The target was the phosphohistidine phosphatase SixA from Succinatimonas.

Target sequence: MIIIIMRHGQAAFCGADRELTADGVDEVKKTARNLCAHYSIKAILSSPKTRAVQTANAVKEALVRNNSAKIEILGDLTPSGEPDLCFDYINAKFAEKSNDAIVLISHIPLVQKMVEYACPKAEIPLFVTGSAFILEETDGRFTAKAFFTPSSEIFLD

Starting minibinder: GRMSFEEYYEEFKAMTDEELAAVLDRVKDIPPEDLTYYQYMFSAALDYDDRLVLRIAAYRAANQ

No experiment stands behind the structures or binding outcomes described here; all of them are computed predictions.

When the first step put valine in place of the binder's Tyr40, predicted binding improved greatly. From helix 3, the tyrosine had rested against the target's Ile108, Leu126 and Phe127 and hydrogen-bonded to the Phe127 backbone. Valine kept only Leu126, but the binder's Phe5 and Met41 now reached Ile108, and its Asp47 settled against the target's Arg51. The bulky ring may have kept its neighbours from seating well. This design became the parent for the next step.

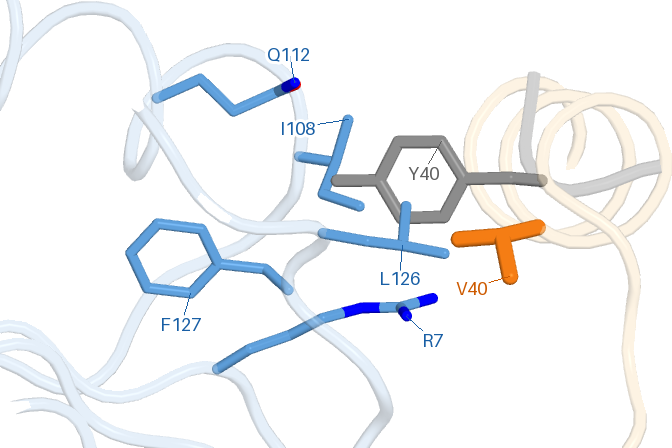
Valine (orange) in place of the binder's Tyr40 (gray), with target residues including Ile108, Leu126 and Phe127 in blue. These views use one predicted model apiece and draw its polar contacts as dashes; only those that persist from model to model count as bonds in the text.

With serine in place of Asp47, also on helix 3, the parent was predicted to be the better binder by far. The aspartate had formed salt bridges with the target's Arg7, Arg18 and Arg51 and a hydrogen bond with His8. Serine retained only a backbone hydrogen bond to Arg51, and the binder's Asp50 lost its salt bridge to the target's Lys49. A short, neutral side chain was probably a poor match for so much positive charge, and Asp47 stayed.

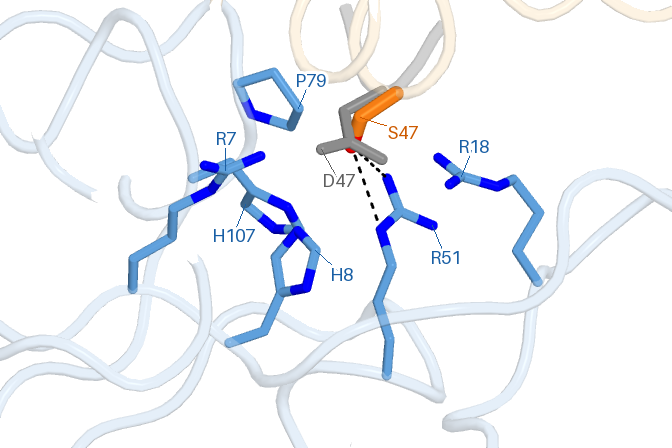
Serine in place of Asp47, with the target's Arg7, His8, Arg18 and Arg51.

Methionine in place of Val53, on helix 4, was neutral for predicted binding. Valine had sat against the target's Cys14, whereas methionine only grazed Phe13 and Cys14. The extra length apparently found nothing to fill, and the mutation was not kept.

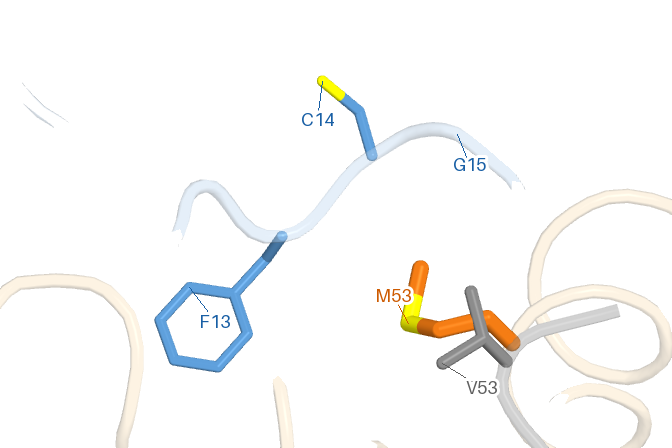
Methionine in place of Val53, with the target's Phe13, Cys14 and Gly15.

The next step combined glutamate in place of Lys28, glutamate in place of Asp47 and phenylalanine in place of Tyr48. The computed verdict was a loss. Position 28, on helix 2, still touched the target's Phe13, and position 48, on helix 3, still lay against its Pro79, Ser80 and Pro109. Glu47 held on to the target's Arg7 and His8 but let go of Arg18 and Arg51, and the binder's Asp50 again parted from Lys49. That made position 47 the main suspect, though this step could not separate the three mutations. None was carried forward.

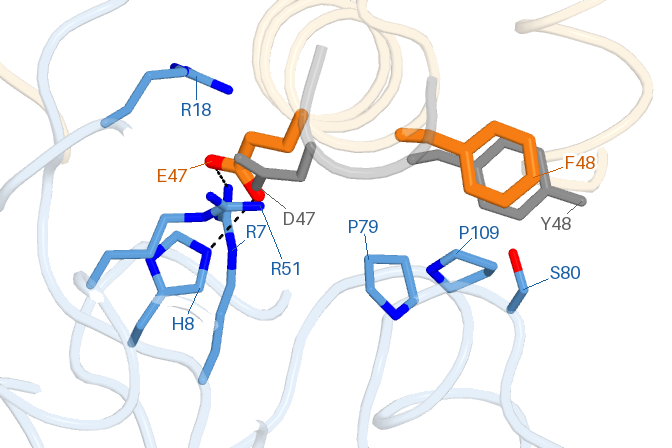
Glutamate in place of Asp47 and phenylalanine in place of Tyr48, with target residues including Arg7, Arg18, Arg51, Pro79 and Pro109.

In the variant with tryptophan in place of Leu24, the modelled interaction with the target was weakened. Both side chains reached from helix 2 to the target's Phe13, but with tryptophan present, the binder's Lys28 no longer did. The larger ring may have crowded a patch that several side chains shared. The parent kept its leucine.

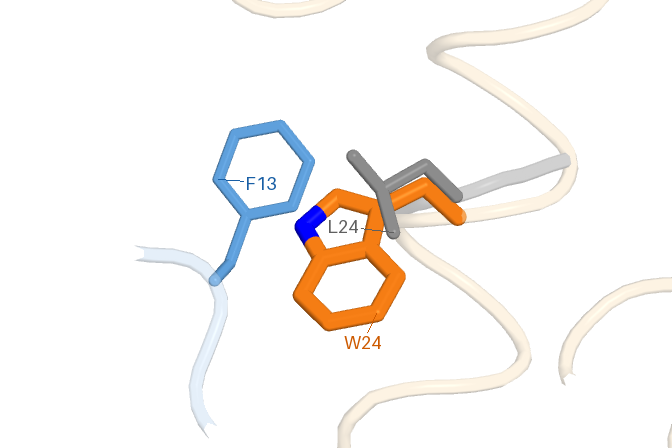
Tryptophan in place of Leu24, with the target's Phe13.

When arginine was introduced in place of Tyr37, on helix 3, predicted binding improved. Like the tyrosine, it leaned on the target's Leu126, as the hydrocarbon stem of an arginine can. Elsewhere, the binder's Met41 eased away from the target's Ile108. These contacts did not explain the gain, but the Arg37 design became the new parent.

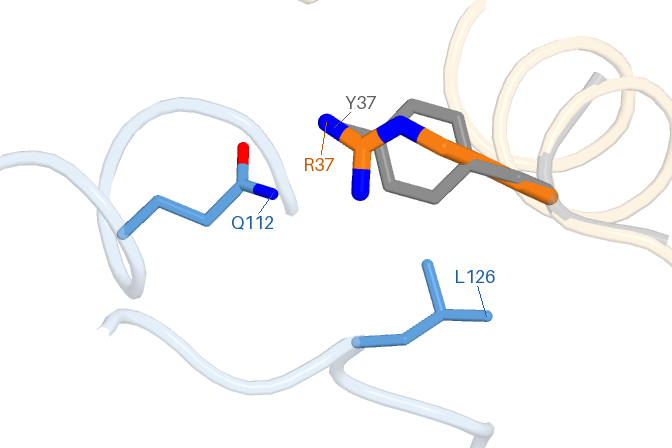
Arginine in place of Tyr37, with the target's Gln112 and Leu126.

Putting leucine in place of Asp47 left the parent far ahead as a predicted binder. The variant could not be placed on the target with confidence, so its contacts were unknown. Leucine is branched much like aspartate but has no charge or side-chain hydrogen bonding, so it presumably had nothing to offer the target's Arg7, His8, Arg18 and Arg51. It was discarded.

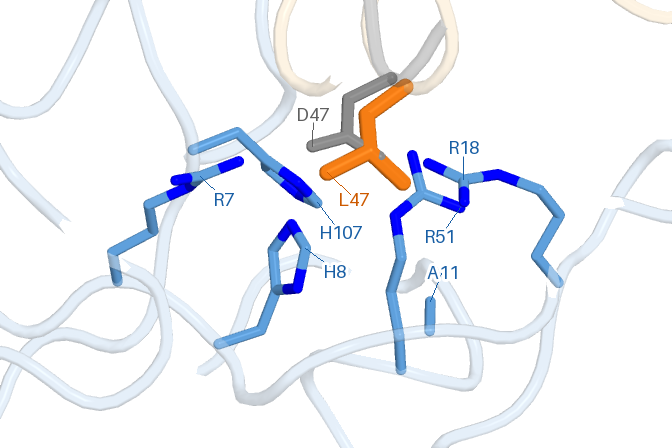
Leucine in place of Asp47, laid onto the parent's pose, with the target's Arg7, His8, Arg18 and Arg51.

Glutamate in place of Asp34 was neutral for computed binding. This binder loop position made no lasting contact with the target in either form, so a slightly longer side chain of the same charge probably had little to alter. Asp34 remained.

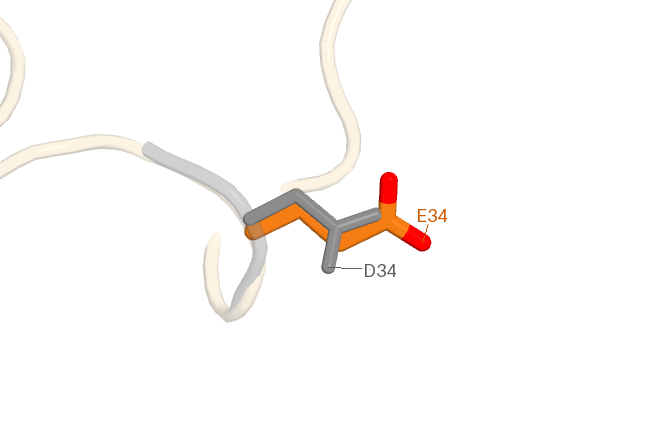
Glutamate in place of Asp34, with no target residue near enough to be drawn.

Glutamate in place of Asp47 was then assessed alone, and the predicted verdict was a loss. It kept the salt bridge to the target's Arg7, the hydrogen bond to His8 and the backbone hydrogen bond to Arg51, but gave up the salt bridges to Arg18 and Arg51. The binder's Leu46 gained a backbone hydrogen bond to Arg18, while its Val27, Pro32 and Ser43 lost touch with the target's Phe13, Gln10 and Arg7, respectively. Keeping the charge seemed to limit the damage compared with serine or leucine, yet one extra methylene apparently spoiled the fit. The parent was unchanged.

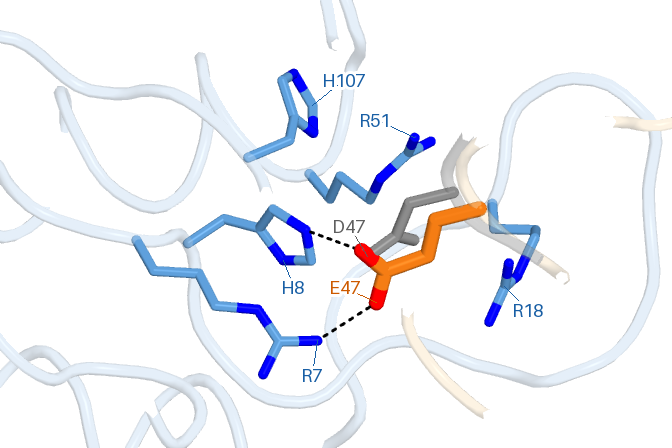
Glutamate in place of Asp47, with the target's Arg7, His8, Arg18, Arg51 and His107.

In the variant with tyrosine in place of Val40, methionine in place of Val53 and glutamate in place of Ala61, the predicted interaction was greatly weakened. Tyr40 recovered its old contacts and added a hydrogen bond to the target's Gln112. Meanwhile, the binder's Phe5, Val27 and Pro32 came away from the target's Ile108, Phe13 and Glu27, respectively. On helix 4, Met53 lay against Phe13, and position 61 had no steady partner before or after. The first step made the tyrosine a plausible cause, with local contacts won at the expense of the wider fit, but it was not isolated here. All three mutations were dropped.

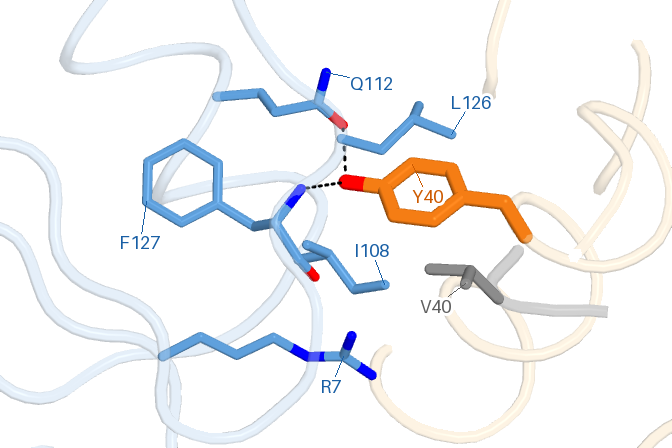
Tyrosine in place of Val40, with the target's Ile108, Gln112, Leu126 and Phe127.

When glutamate went in place of Met41, on helix 3, predicted binding fell sharply. The methionine had only brushed the target's Ile108, Gln112 and Leu126, yet no reliable model of the complex emerged for the variant. One possible reason was the cost of bringing a charge close to a largely nonpolar surface. Met41 was retained.

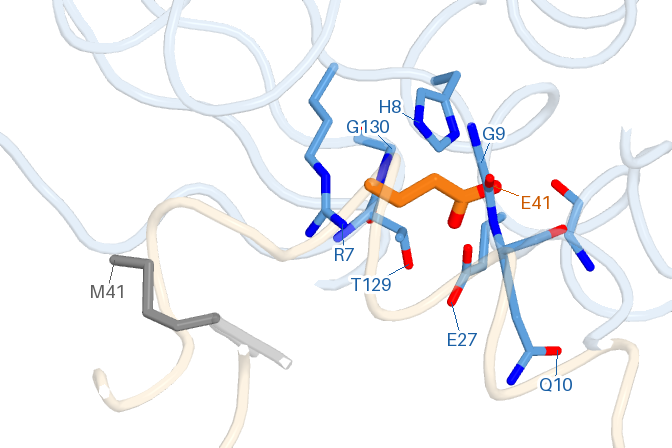
Glutamate in place of Met41, laid onto the parent's pose, with target residues including Arg7, Gln10, Glu27 and Thr129.

With arginine in place of Tyr38, aspartate in place of Ser43 and glutamate in place of Asp50, the parent was outperformed in predicted binding. On helix 3, Ser43 had hydrogen-bonded to the target's Arg7; Asp43 formed salt bridges with Arg7 and Arg18 and a backbone hydrogen bond to Arg18, while the binder's Asp47 gave up its own bridge to Arg7. On helix 4, Asp50 had only skimmed the target's Ala16 and Lys49, whereas the longer Glu50 rested on Ala16 and formed a salt bridge with Lys49. The binder's Val53 also met the target's Gly15, and position 38 had no stable contact in either form. Better charge pairing was a reasonable explanation, though no single mutation could take the credit. All three went into the new parent.

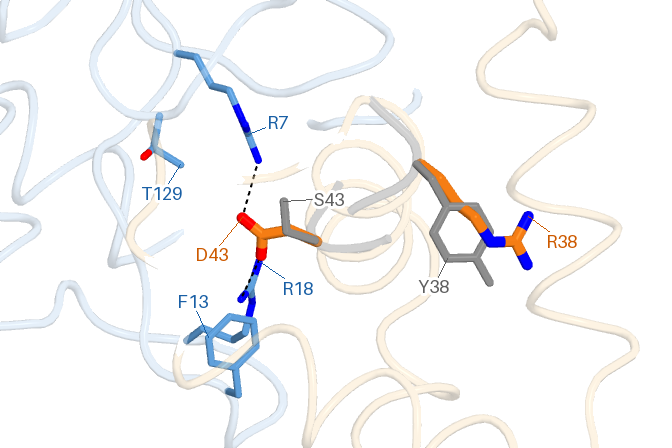
Aspartate in place of Ser43 and arginine in place of Tyr38, with the target's Arg7, Phe13, Arg18 and Thr129.

Leucine in place of Phe5, on helix 1, was strongly unfavorable for predicted binding. Leucine still touched the target's Ile108 and Pro109, but the binder's Tyr48 slipped off the target's Pro79 and Ser80, and the binder's Pro32 left the target's Glu27. The aromatic ring may have braced the surrounding interface in a way the smaller side chain could not. Phe5 stayed.

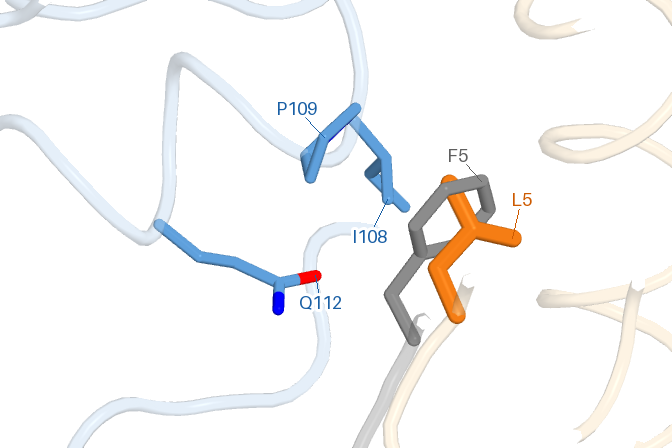
Leucine in place of Phe5, with the target's Ile108, Pro109 and Gln112.

Next came glutamine in place of Glu6, on the same helix. The computed verdict was neutral. Glutamate had formed a salt bridge with the target's Lys113, and glutamine found no consistent partner. Salt bridges exposed to water often contribute little, which may have been the case here. The parent kept Glu6.

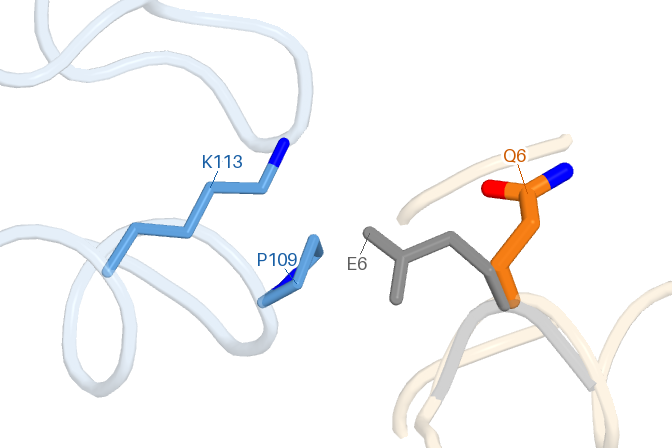
Glutamine in place of Glu6, with the target's Pro109 and Lys113.

In the variant with arginine in place of Phe5, histidine in place of Arg37 and phenylalanine in place of Leu46, the modelled interaction was far weaker. In the parent, these residues had lain against the target's Ile108 and Pro109, its Leu126 and its Phe13, respectively. The variant yielded no trustworthy binding arrangement. A charge at position 5 looked suspect, given how poorly even leucine had fared there, but the other mutations could have contributed. None was kept.

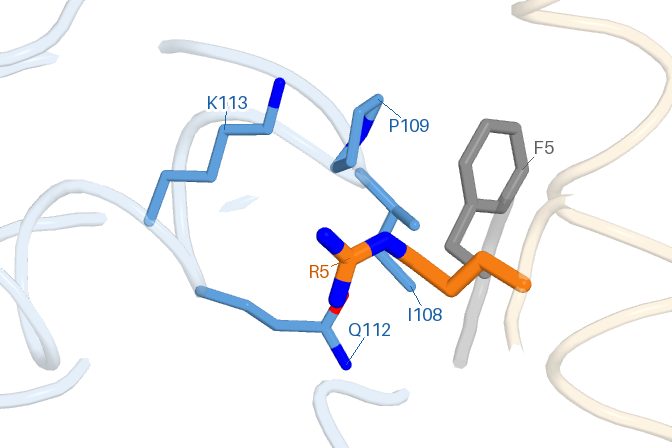
Arginine in place of Phe5, with the target's Ile108, Pro109, Gln112 and Lys113.

When valine was introduced in place of Tyr48, predicted binding was weakened. The tyrosine had stretched from helix 3 across the target's Pro79, Ser80 and Pro109, while valine made only glancing contact with Pro79, Ile108 and Pro109. The binder's Val53 also lost the target's Gly15. Aromatic rings stack well against prolines, and valine was probably too short to cover this surface, so Tyr48 remained.

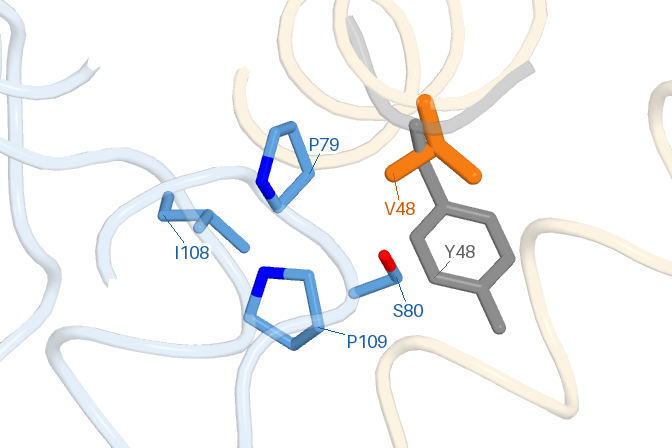
Valine in place of Tyr48, with the target's Pro79, Ser80, Ile108 and Pro109.

The best design overall carried arginine in place of both Tyr37 and Tyr38, valine in place of Tyr40, aspartate in place of Ser43 and glutamate in place of Asp50. It was predicted to bind far better than the starting minibinder, and its interface was modelled with confidence.

Final sequence: GRMSFEEYYEEFKAMTDEELAAVLDRVKDIPPEDLTRRQVMFDAALDYDERLVLRIAAYRAANQ

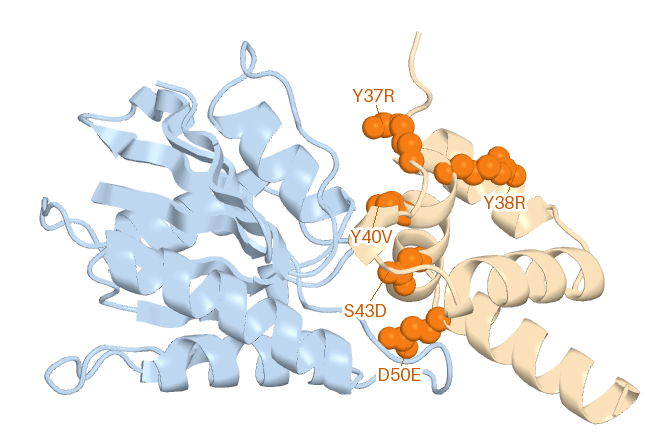
The whole final complex, with the target in pale blue, the binder in pale orange and the side chains that differ from the start as orange spheres.

Above all, the predictions favored a binder that brought well-placed negative charge to the target's cluster of Arg7, His8, Arg18 and Arg51. Binder position 47 called for aspartate: glutamate was worse, and serine and leucine were far worse. The binder's Asp43 and Glu50 extended the charge pairing, with Glu50 reaching the target's Lys49, though their benefit was seen only together and alongside Arg38.

Around that charged centre, the predictions favored side chains sized to fit nonpolar patches. The binder's aromatic Phe5 and Tyr48 did better than smaller replacements against the target's Pro79, Ile108 and Pro109. Beside the target's Leu126, valine at binder position 40 and arginine at 37 each beat tyrosine, and against its Phe13, leucine at binder position 24 beat tryptophan. The mutations tried at binder positions 6, 34 and 53 made little difference on their own. The changes to avoid were neutralizing or lengthening Asp47, shrinking the rings at 5 and 48, adding bulky rings at 24 or 40, and putting glutamate in place of Met41.